The target is acireductone dioxygenase from Ixodes ticks, an iron(II)-requiring enzyme of methionine salvage.

Target sequence: METAKEKGSAVQAWYLDEADKMLTVEELRDQLGVSYYRATSRADGEARLAAVMKEKGCDKIDVTPMDPFKPDSTIVAGKPIKEHRHPEEEVRFMDKGTAFFDIRDYQDKWVRIQFNEGDVLVLPPNAYHRFMINEKVALSRVYPTGLEYSAEQREM

The binder is a 125-residue nanobody, numbered sequentially rather than by an antibody scheme.

Starting sequence: QVQLVESGGGSVQAGGSLRLSCAASGNISNIFYYGWFRQGPGKEREGVASILVDPGFTYYTDSVKGRFTISQDNAKNTIYLQMNSLKPEDTAMYFCAGWELTVGDDGTPTITKYWGRGTQVTVSS

A model of the two together, with the target as the first chain:
Amino acid sequence: METAKEKGSAVQAWYLDEADKMLTVEELRDQLGVSYYRATSRADGEARLAAVMKEKGCDKIDVTPMDPFKPDSTIVAGKPIKEHRHPEEEVRFMDKGTAFFDIRDYQDKWVRIQFNEGDVLVLPPNAYHRFMINEKVALSRVYPTGLEYSAEQREM
Amino acid sequence: QVQLVESGGGSVQAGGSLRLSCAASGNISNIFYYGWFRQGPGKEREGVASILVDPGFTYYTDSVKGRFTISQDNAKNTIYLQMNSLKPEDTAMYFCAGWELTVGDDGTPTITKYWGRGTQVTVSS
């Protein structure tokens, strides 16, 4: 594990218009309201997820497999690939594979975050974002029992 | 409407190369994804290679990784599949596909799938 996947707390995130500058975990929190945890192993990521779930009162996990040959699988449940937002804070876990989140910062600029297997990401309320894949992945959405998932498209 | 027209198929000896072209025409501004699929004799249609139009992410099925390359030429509205080191098991009808995402007046997203008629690739041993 010496090449593409860095050890420790490093995150791979950048503004789309300034791709040569990597953002820190602090900058993600300060500029976007995003909490990102870079897991050192699957077990480490699962332990962090469990802690986040306890802290936020989450007890339900929906795992969505996604396939680059079936791009409508990311939209079929009314969850469009296009930019959208949610009224509540949302917890995501990268269950299998690597994917990308694009998230608007407080100044409406795109930040791309590489979301690696085992990592935990927390999106703030009403943050516009989109999710993209270039391999087969499985994404876990995590929330409290009784909360119905909803999404609001931008440009409606 | 969107039309997809494949070309470049043919017969080739094992180890050879072919390049398939998929010419896209019509109102393609909302196509977000192109793919190459294939269907061999007695088999189900399977994915071969795909490209997400923006930002250009590509994906390949395991059996073609390192041998096939999908690319797009936006000036010509054409999607290519470069096929190298061809094997007899690559023999199939090859189809270009495109996925369009539109949002209706009520904000409802709709996916429309477009397919070409296919081009035959035959690889002899």

The site combines target loop residues P68, F69 and I81, helical residues P71, D72 and I75, and a strand-and-loop patch around F100, M132 and N134. All structures here are computer models, and all binding outcomes are predictions drawn from them, not measurements.

Each variant is built on and compared with the incumbent, the best design so far. Replacements are always in the binder, and the residues they touch are the target's.

## Variant 1

Q: Take S to D at position 29, Y to E at 33 and P to G at 109. Only Y33 has steady contacts, packing on P68 and P71 and hydrogen-bonding to the P68 backbone. How would you characterise binding?

A: Greatly impaired, by prediction, with no reliable pose. Burying a charge against two prolines may be costly, though the replacements cannot be separated.

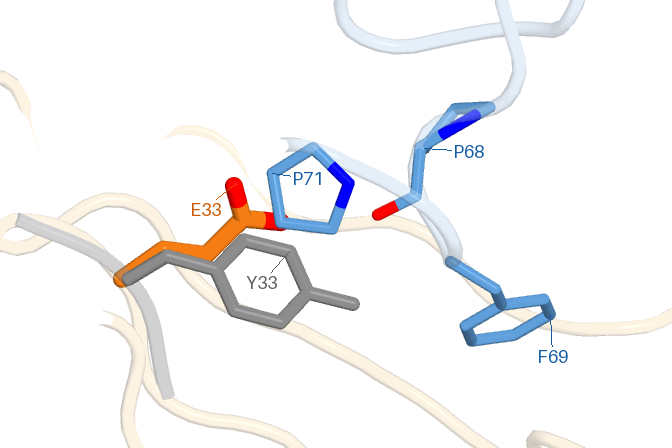
Y to E at 33 by target P68, F69 and P71, overlaid on the earlier pose, with the old side chain gray, the new orange and the target blue. Throughout, dashed lines are the polar contacts of just the one model drawn; the text goes by what most predictions agree on, which may be fewer bonds.

## Variant 2

Q: Suppose we had P to I at position 55, W to K at 99 and D to L at 106. P55 rests on M132, W99 on P71, and D106 on nothing steadily. Would this be a poorer binder?

A: Yes, far poorer in the model, which finds no convincing placement. Lysine may be a weak substitute for a flat ring against proline.

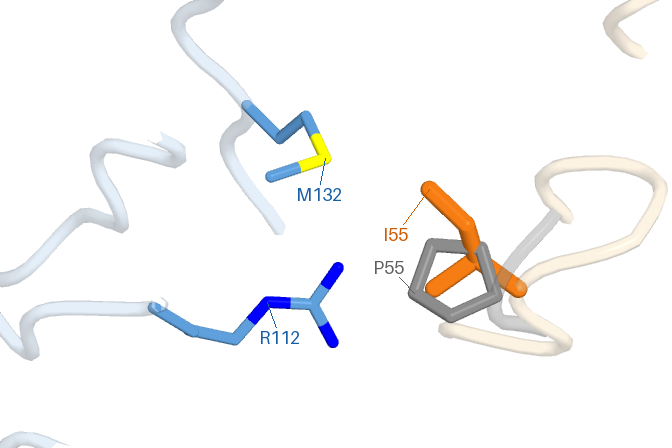
P to I at 55 by target R112 and M132, overlaid on the earlier pose.

## Variant 3

Q: P55 touches M132, Y59 touches P68, F69, N134 and E135, and G107 has no steady partner. Do P to Q at position 55, Y to L at 59 and G to Y at 107 weaken binding?

A: Yes, predicted binding falls sharply and the pose is unresolved. Replacing proline and glycine could reshape two binding loops.

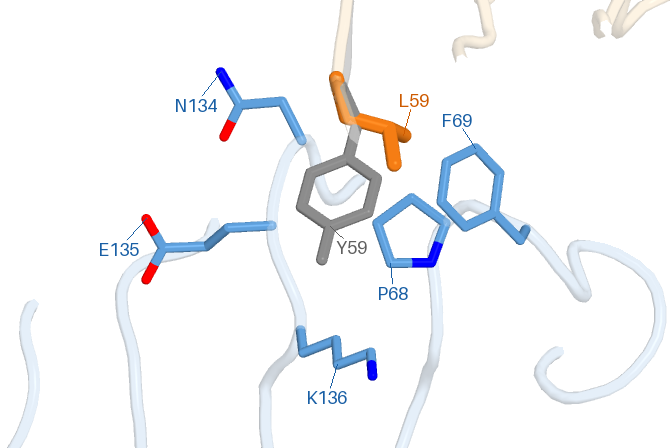
Y to L at 59 by target P68, F69 and N134 to K136, overlaid on the earlier pose.

## Variant 4

Q: F32 meets P71 and I81, F57 meets F100, M132 and N134, and I111 meets D72 and I75. Should I worry about F to N at position 32, F to T at 57 and I to P at 111?

A: Yes, binding is predicted to worsen. N32 has no steady contact, T57 only grazes M132, and P111 touches D72, S73 and V76. The binder shifts, losing its K113 salt bridge to target D72, perhaps because two aromatic anchors are gone.

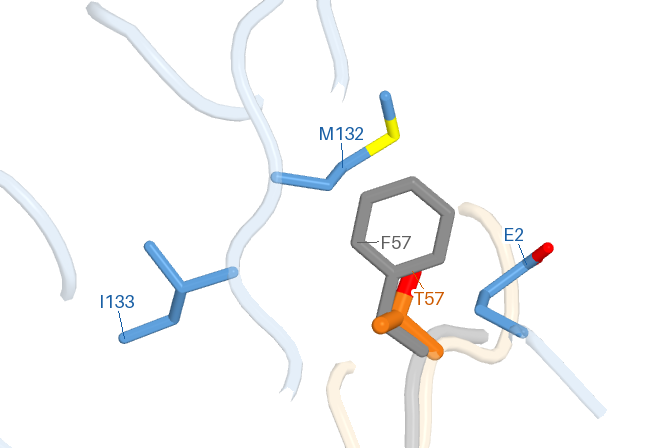
F to T at 57 by target E2, M132 and I133, with the old binder overlaid on the new pose.

## Variant 5

Q: Consider Y to Q at position 33, D to E at 105 and I to V at 111. Y33 bonds to the P68 backbone and packs on P68 and P71, D105 has no steady partner, and I111 touches D72 and I75. What is the outcome?

A: Improved predicted binding, making this the incumbent. Q33 keeps the hydrogen bond and P71, V111 keeps D72, and E105 stays free. Binder T61 loses target F69, and the K113 salt bridge disappears. Fewer contacts do not explain the gain, but position 33 apparently needs no ring.

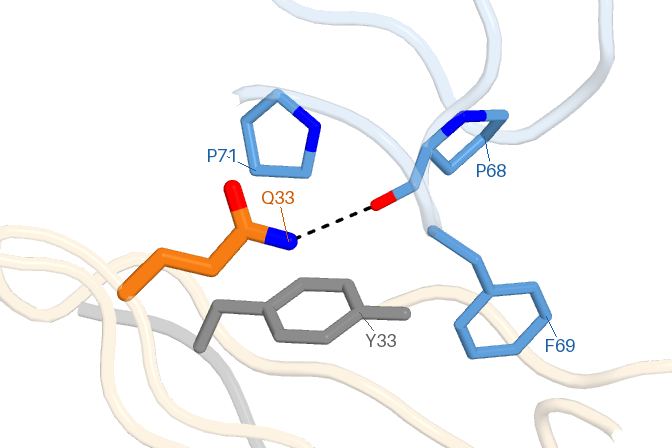
Y to Q at 33 by target P68, F69 and P71.

## Variant 6

Q: Suppose we had S to L at position 50, W to R at 99 and P to M at 109. S50 lies against F69, W99 against P71 and D72, and P109 has no steady contact. Would binding be poorer?

A: Yes, much poorer by prediction, with no dependable pose. Leucine may crowd F69, and arginine may miss tryptophan's packing despite the nearby acidic D72.

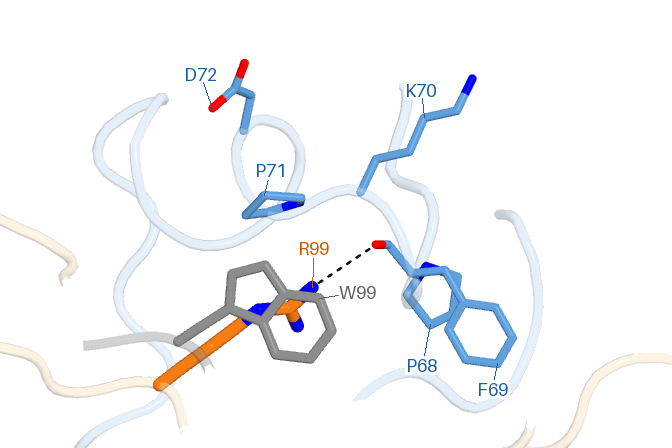
W to R at 99 by target P68 to D72.

## Variant 7

Q: T58 brushes N134, Y59 packs on P68, F69, N134 and E135, and P109 has no steady partner. Do T to Q at position 58, Y to F at 59 and P to K at 109 weaken binding?

A: No, they are predicted to strengthen it, and this becomes the incumbent. Q58 makes no steady contact, F59 keeps all but E135, and K109 gains I75. A ring without a hydroxyl may suit the greasy P68 and F69, while lysine's carbon chain can cover isoleucine. The credit cannot be divided.

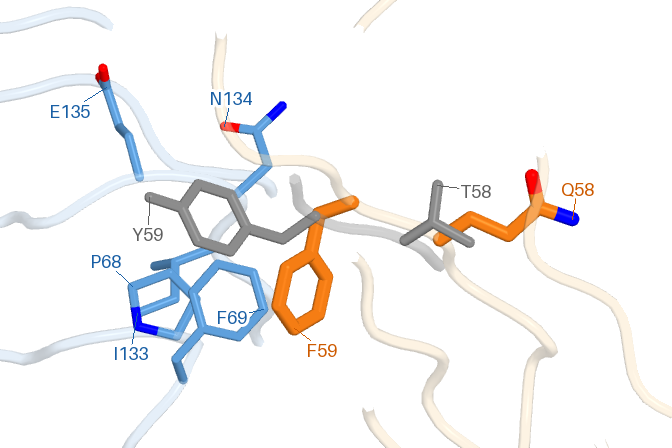
Y to F at 59 and T to Q at 58 by target P68, F69 and I133 to E135.

## Variant 8

Q: F59 packs on P68, F69 and N134, L101 grazes I75, and T108 has no steady contact. Might F to Y at position 59, L to V at 101 and T to S at 108 harm binding?

A: Yes, modelled binding worsens. Y59 keeps P68 and N134 but loses F69, and neither V101 nor S108 touches the target steadily. Thinner hydrophobic packing is a plausible cause.

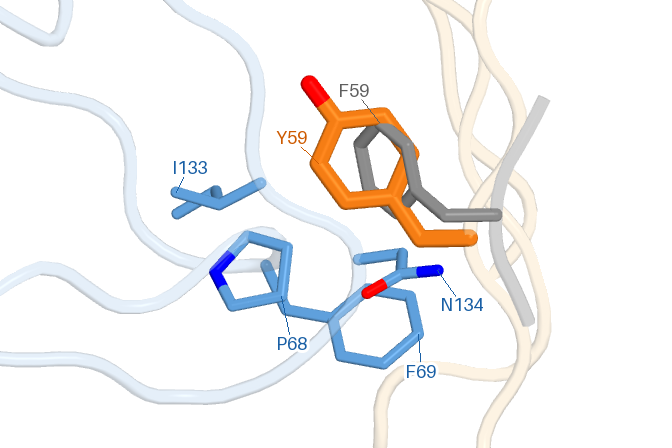
F to Y at 59 by target P68, F69, I133 and N134.

## Variant 9

Q: Take Q to A at position 33, F to Y at 59 and V to I at 111. Q33 bonds to the P68 backbone and touches P71, F59 covers P68, F69 and N134, and V111 meets D72 and I75. How does binding fare?

A: It is predicted to be greatly impaired. A33 keeps P71 but loses the hydrogen bond, Y59 adds E135, and I111 keeps both partners. Binder S50 now bonds to the P68 backbone and T61 touches F69, but these gains seem not to replace glutamine's bond.

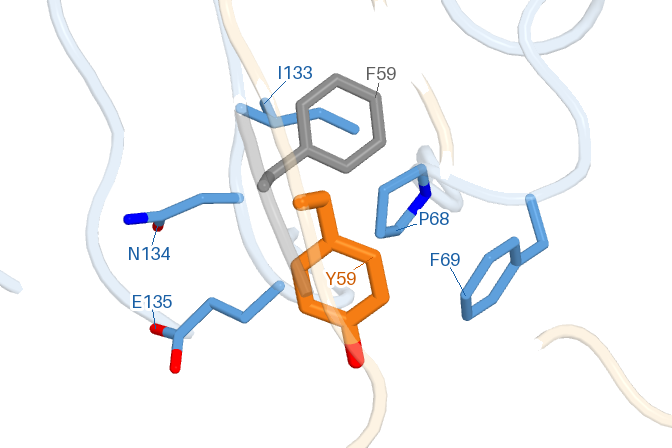
F to Y at 59 by target P68, F69 and I133 to E135.

## Variant 10

Q: Suppose we had F to Y at position 59, K to G at 109 and V to I at 111. F59 touches P68, F69 and N134, K109 touches I75, and V111 touches D72 and I75. Is this a poorer binder?

A: Yes, a poorer one by prediction. G109 gives up I75 and merely brushes G78, Y59 adds E135, and I111 keeps its contacts. Variant 9 shares two replacements and falls further, suggesting that Q33 matters more than K109.

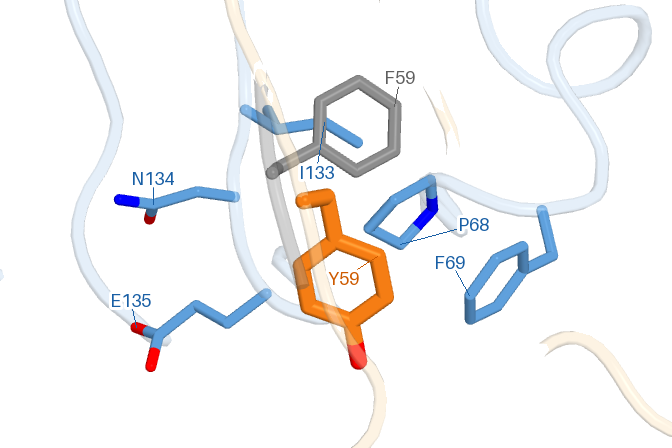
F to Y at 59 by target P68, F69 and I133 to E135.

## Variant 11

Q: S50 touches F69, P55 touches R130 and M132, and F57 spans F100, R112, M132 and N134. Do S to D at position 50, P to N at 55 and F to L at 57 weaken binding?

A: Yes, severely in the model, and no trustworthy pose emerges. A charge beside F69 and less nonpolar cover for M132 could both contribute.

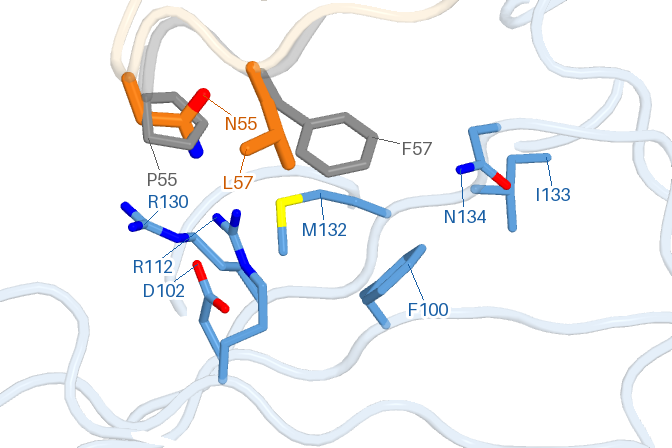
F to L at 57 and P to N at 55 by target F100, R112, R130 and M132 to N134, overlaid on the earlier pose.

## Variant 12

Q: S50 sits against F69, F59 against P68, F69 and N134, and V103 has no steady partner. Should I worry about S to H at position 50, F to R at 59 and V to L at 103?

A: Yes, binding is expected to be far worse, and the pose is uncertain. Two bulky polar groups probably fit badly around F69.

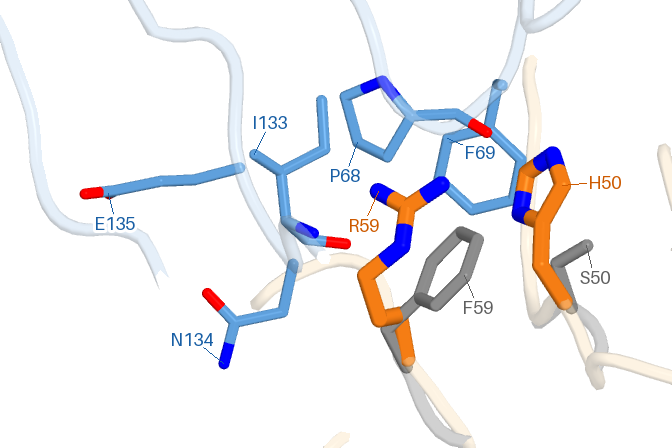
F to R at 59 and S to H at 50 by target P68, F69 and I133 to E135, overlaid on the earlier pose.

## Variant 13

Q: Consider S to N at position 50, F to W at 57 and F to L at 59. S50 touches F69, F57 touches F100, R112, M132 and N134, and F59 touches P68, F69 and N134. What happens to binding?

A: It is predicted to be impaired. N50 adds a hydrogen bond to the P68 backbone, W57 trades N134 for one to the I133 backbone, and L59 keeps its partners. However, binder Q33 loses P71, and L52 and P55 lose M132. The larger side chains may push their neighbours off the target.

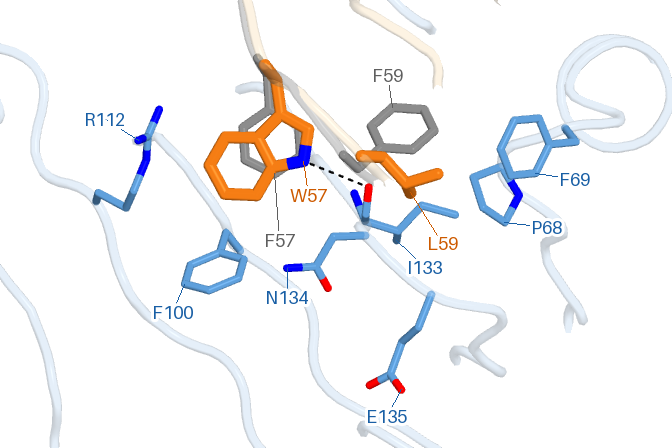
F to W at 57 and F to L at 59 by target P68, F69, F100, R112 and I133 to E135.

## Variant 14

Q: Suppose we had S to F at position 50, F to Y at 57 and F to Q at 59. S50 and F59 share F69, F59 also meets P68 and N134, and F57 meets F100, R112, M132 and N134. Would binding suffer?

A: Yes, heavily by prediction, with no settled pose. A ring may not fit at 50, and the other replacements add polarity to largely nonpolar contacts.

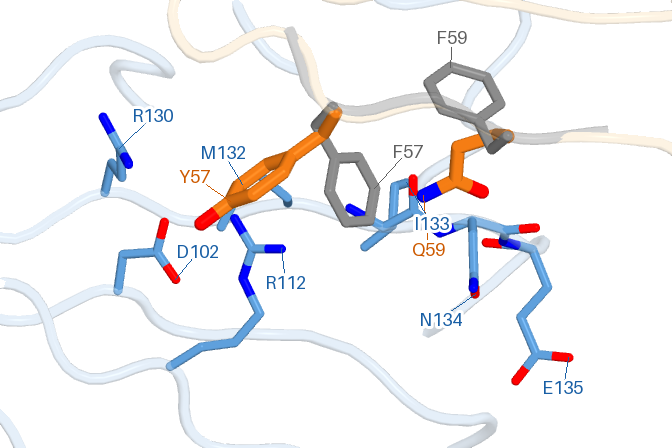
F to Y at 57 and F to Q at 59 by target D102, R112, R130 and M132 to E135, overlaid on the earlier pose.

## Variant 15

Q: F57 covers F100, R112, M132 and N134, F59 covers P68, F69 and N134, and W99 covers P71. Do F to I at position 57, F to Y at 59 and W to Y at 99 weaken binding?

A: Yes, the predicted loss is large. I57 no longer reaches F100 or R112. Y59 adds E135, Y99 adds a hydrogen bond to the F69 backbone, and binder L101 gains V76. These additions seem not to offset the smaller side chains at 57 and 99.

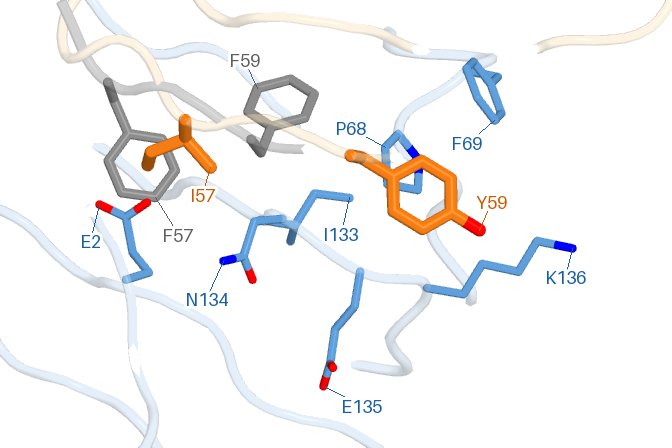
F to I at 57 and F to Y at 59 by target E2, P68, F69 and I133 to K136.

## Variant 16

Q: F59 rests on P68, F69 and N134, L101 skims I75, and V111 touches D72 and I75. Are F to Y at position 59, L to V at 101 and V to I at 111 cause for concern?

A: Yes, binding is predicted to worsen. Y59 adds E135, V101 has no steady contact, and I111 keeps only D72. Less cover for I75 may matter. Every return to tyrosine at 59 has lost ground, though always alongside other replacements.

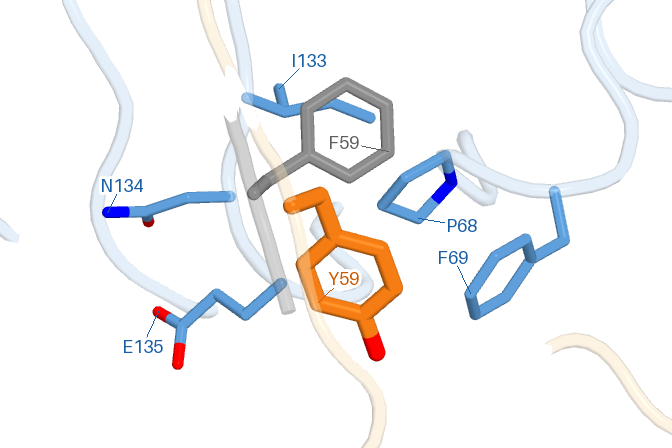
F to Y at 59 by target P68, F69 and I133 to E135.

## Variant 17

Q: Take Q to V at position 33, W to Y at 99 and V to Y at 103. Q33 bonds to the P68 backbone, Q33 and W99 both touch P71, and V103 has no steady partner. How would you characterise binding?

A: Greatly impaired in the model. V33 keeps P71 but cannot make the side-chain hydrogen bond. Y99 bonds to the F69 backbone and adds D72, Y103 grazes Q153, and binder F59 and T61 gain E135 and F69 respectively. Losing the bond at 33 or the broad ring at 99 may outweigh all this.

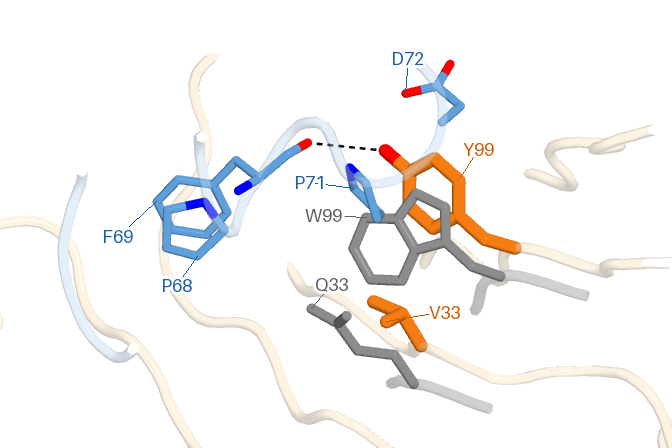
W to Y at 99 and Q to V at 33 by target P68, F69, P71 and D72.

## Variant 18

Q: Suppose we had Q to I at position 33, F to I at 57 and F to D at 59. Q33 holds the P68 backbone and P71, F57 touches F100, R112, M132 and N134, and F59 touches P68, F69 and N134. Would this be a poorer binder?

A: Yes, far poorer by prediction, without a credible pose. Removing a hydrogen-bond donor and two rings probably leaves too little to hold it.

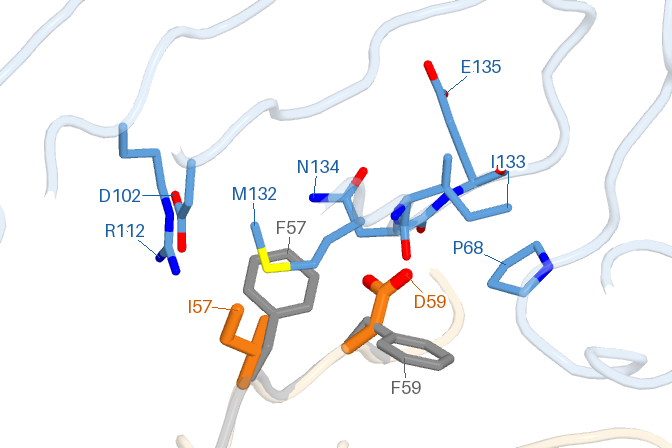
F to I at 57 and F to D at 59 by target P68, D102, R112 and M132 to E135, overlaid on the earlier pose.

## What the target favors

The best design is variant 7, which carries Q33, E105 and V111 from variant 5 and adds Q58, F59 and K109. Its predicted binding is far better than the starting design's, though its modelled interface is only moderately certain.

Final sequence: QVQLVESGGGSVQAGGSLRLSCAASGNISNIFQYGWFRQGPGKEREGVASILVDPGFQFYTDSVKGRFTISQDNAKNTIYLQMNSLKPEDTAMYFCAGWELTVGEDGTKTVTKYWGRGTQVTVSS

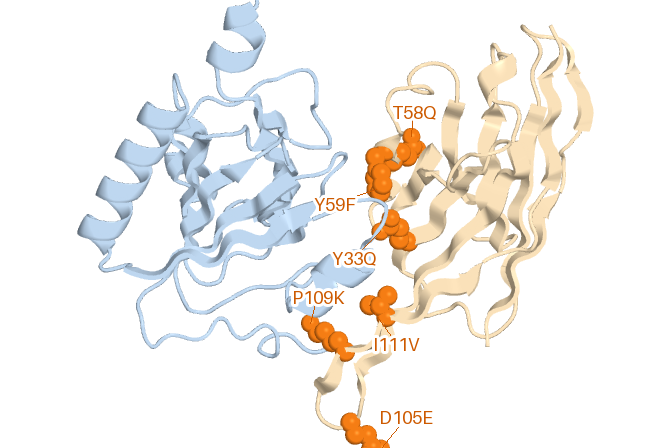
The final complex, with the target pale blue, the binder pale orange and side chains that differ from the start as orange spheres.

Because replacements came in threes, each preference is an inference. Around target P68 and F69, the predictions favor a neutral hydrogen-bond donor at binder position 33, a small serine at 50 and phenylalanine at 59, with binder F37 also meeting F69. Along the target helix, they favor keeping binder F32 and W99 on P71, with K109 and V111 covering I75. At target M132, they favor binder L52, P55 and F57, whose ring also reaches target F100 and R112.

The predictions argue against charge or bulk beside target F69, smaller side chains at binder positions 57 and 99, and giving up the hydrogen bond from 33. Extra hydrogen bonds elsewhere do not rescue any variant, and the salt bridge to target D72 appears dispensable.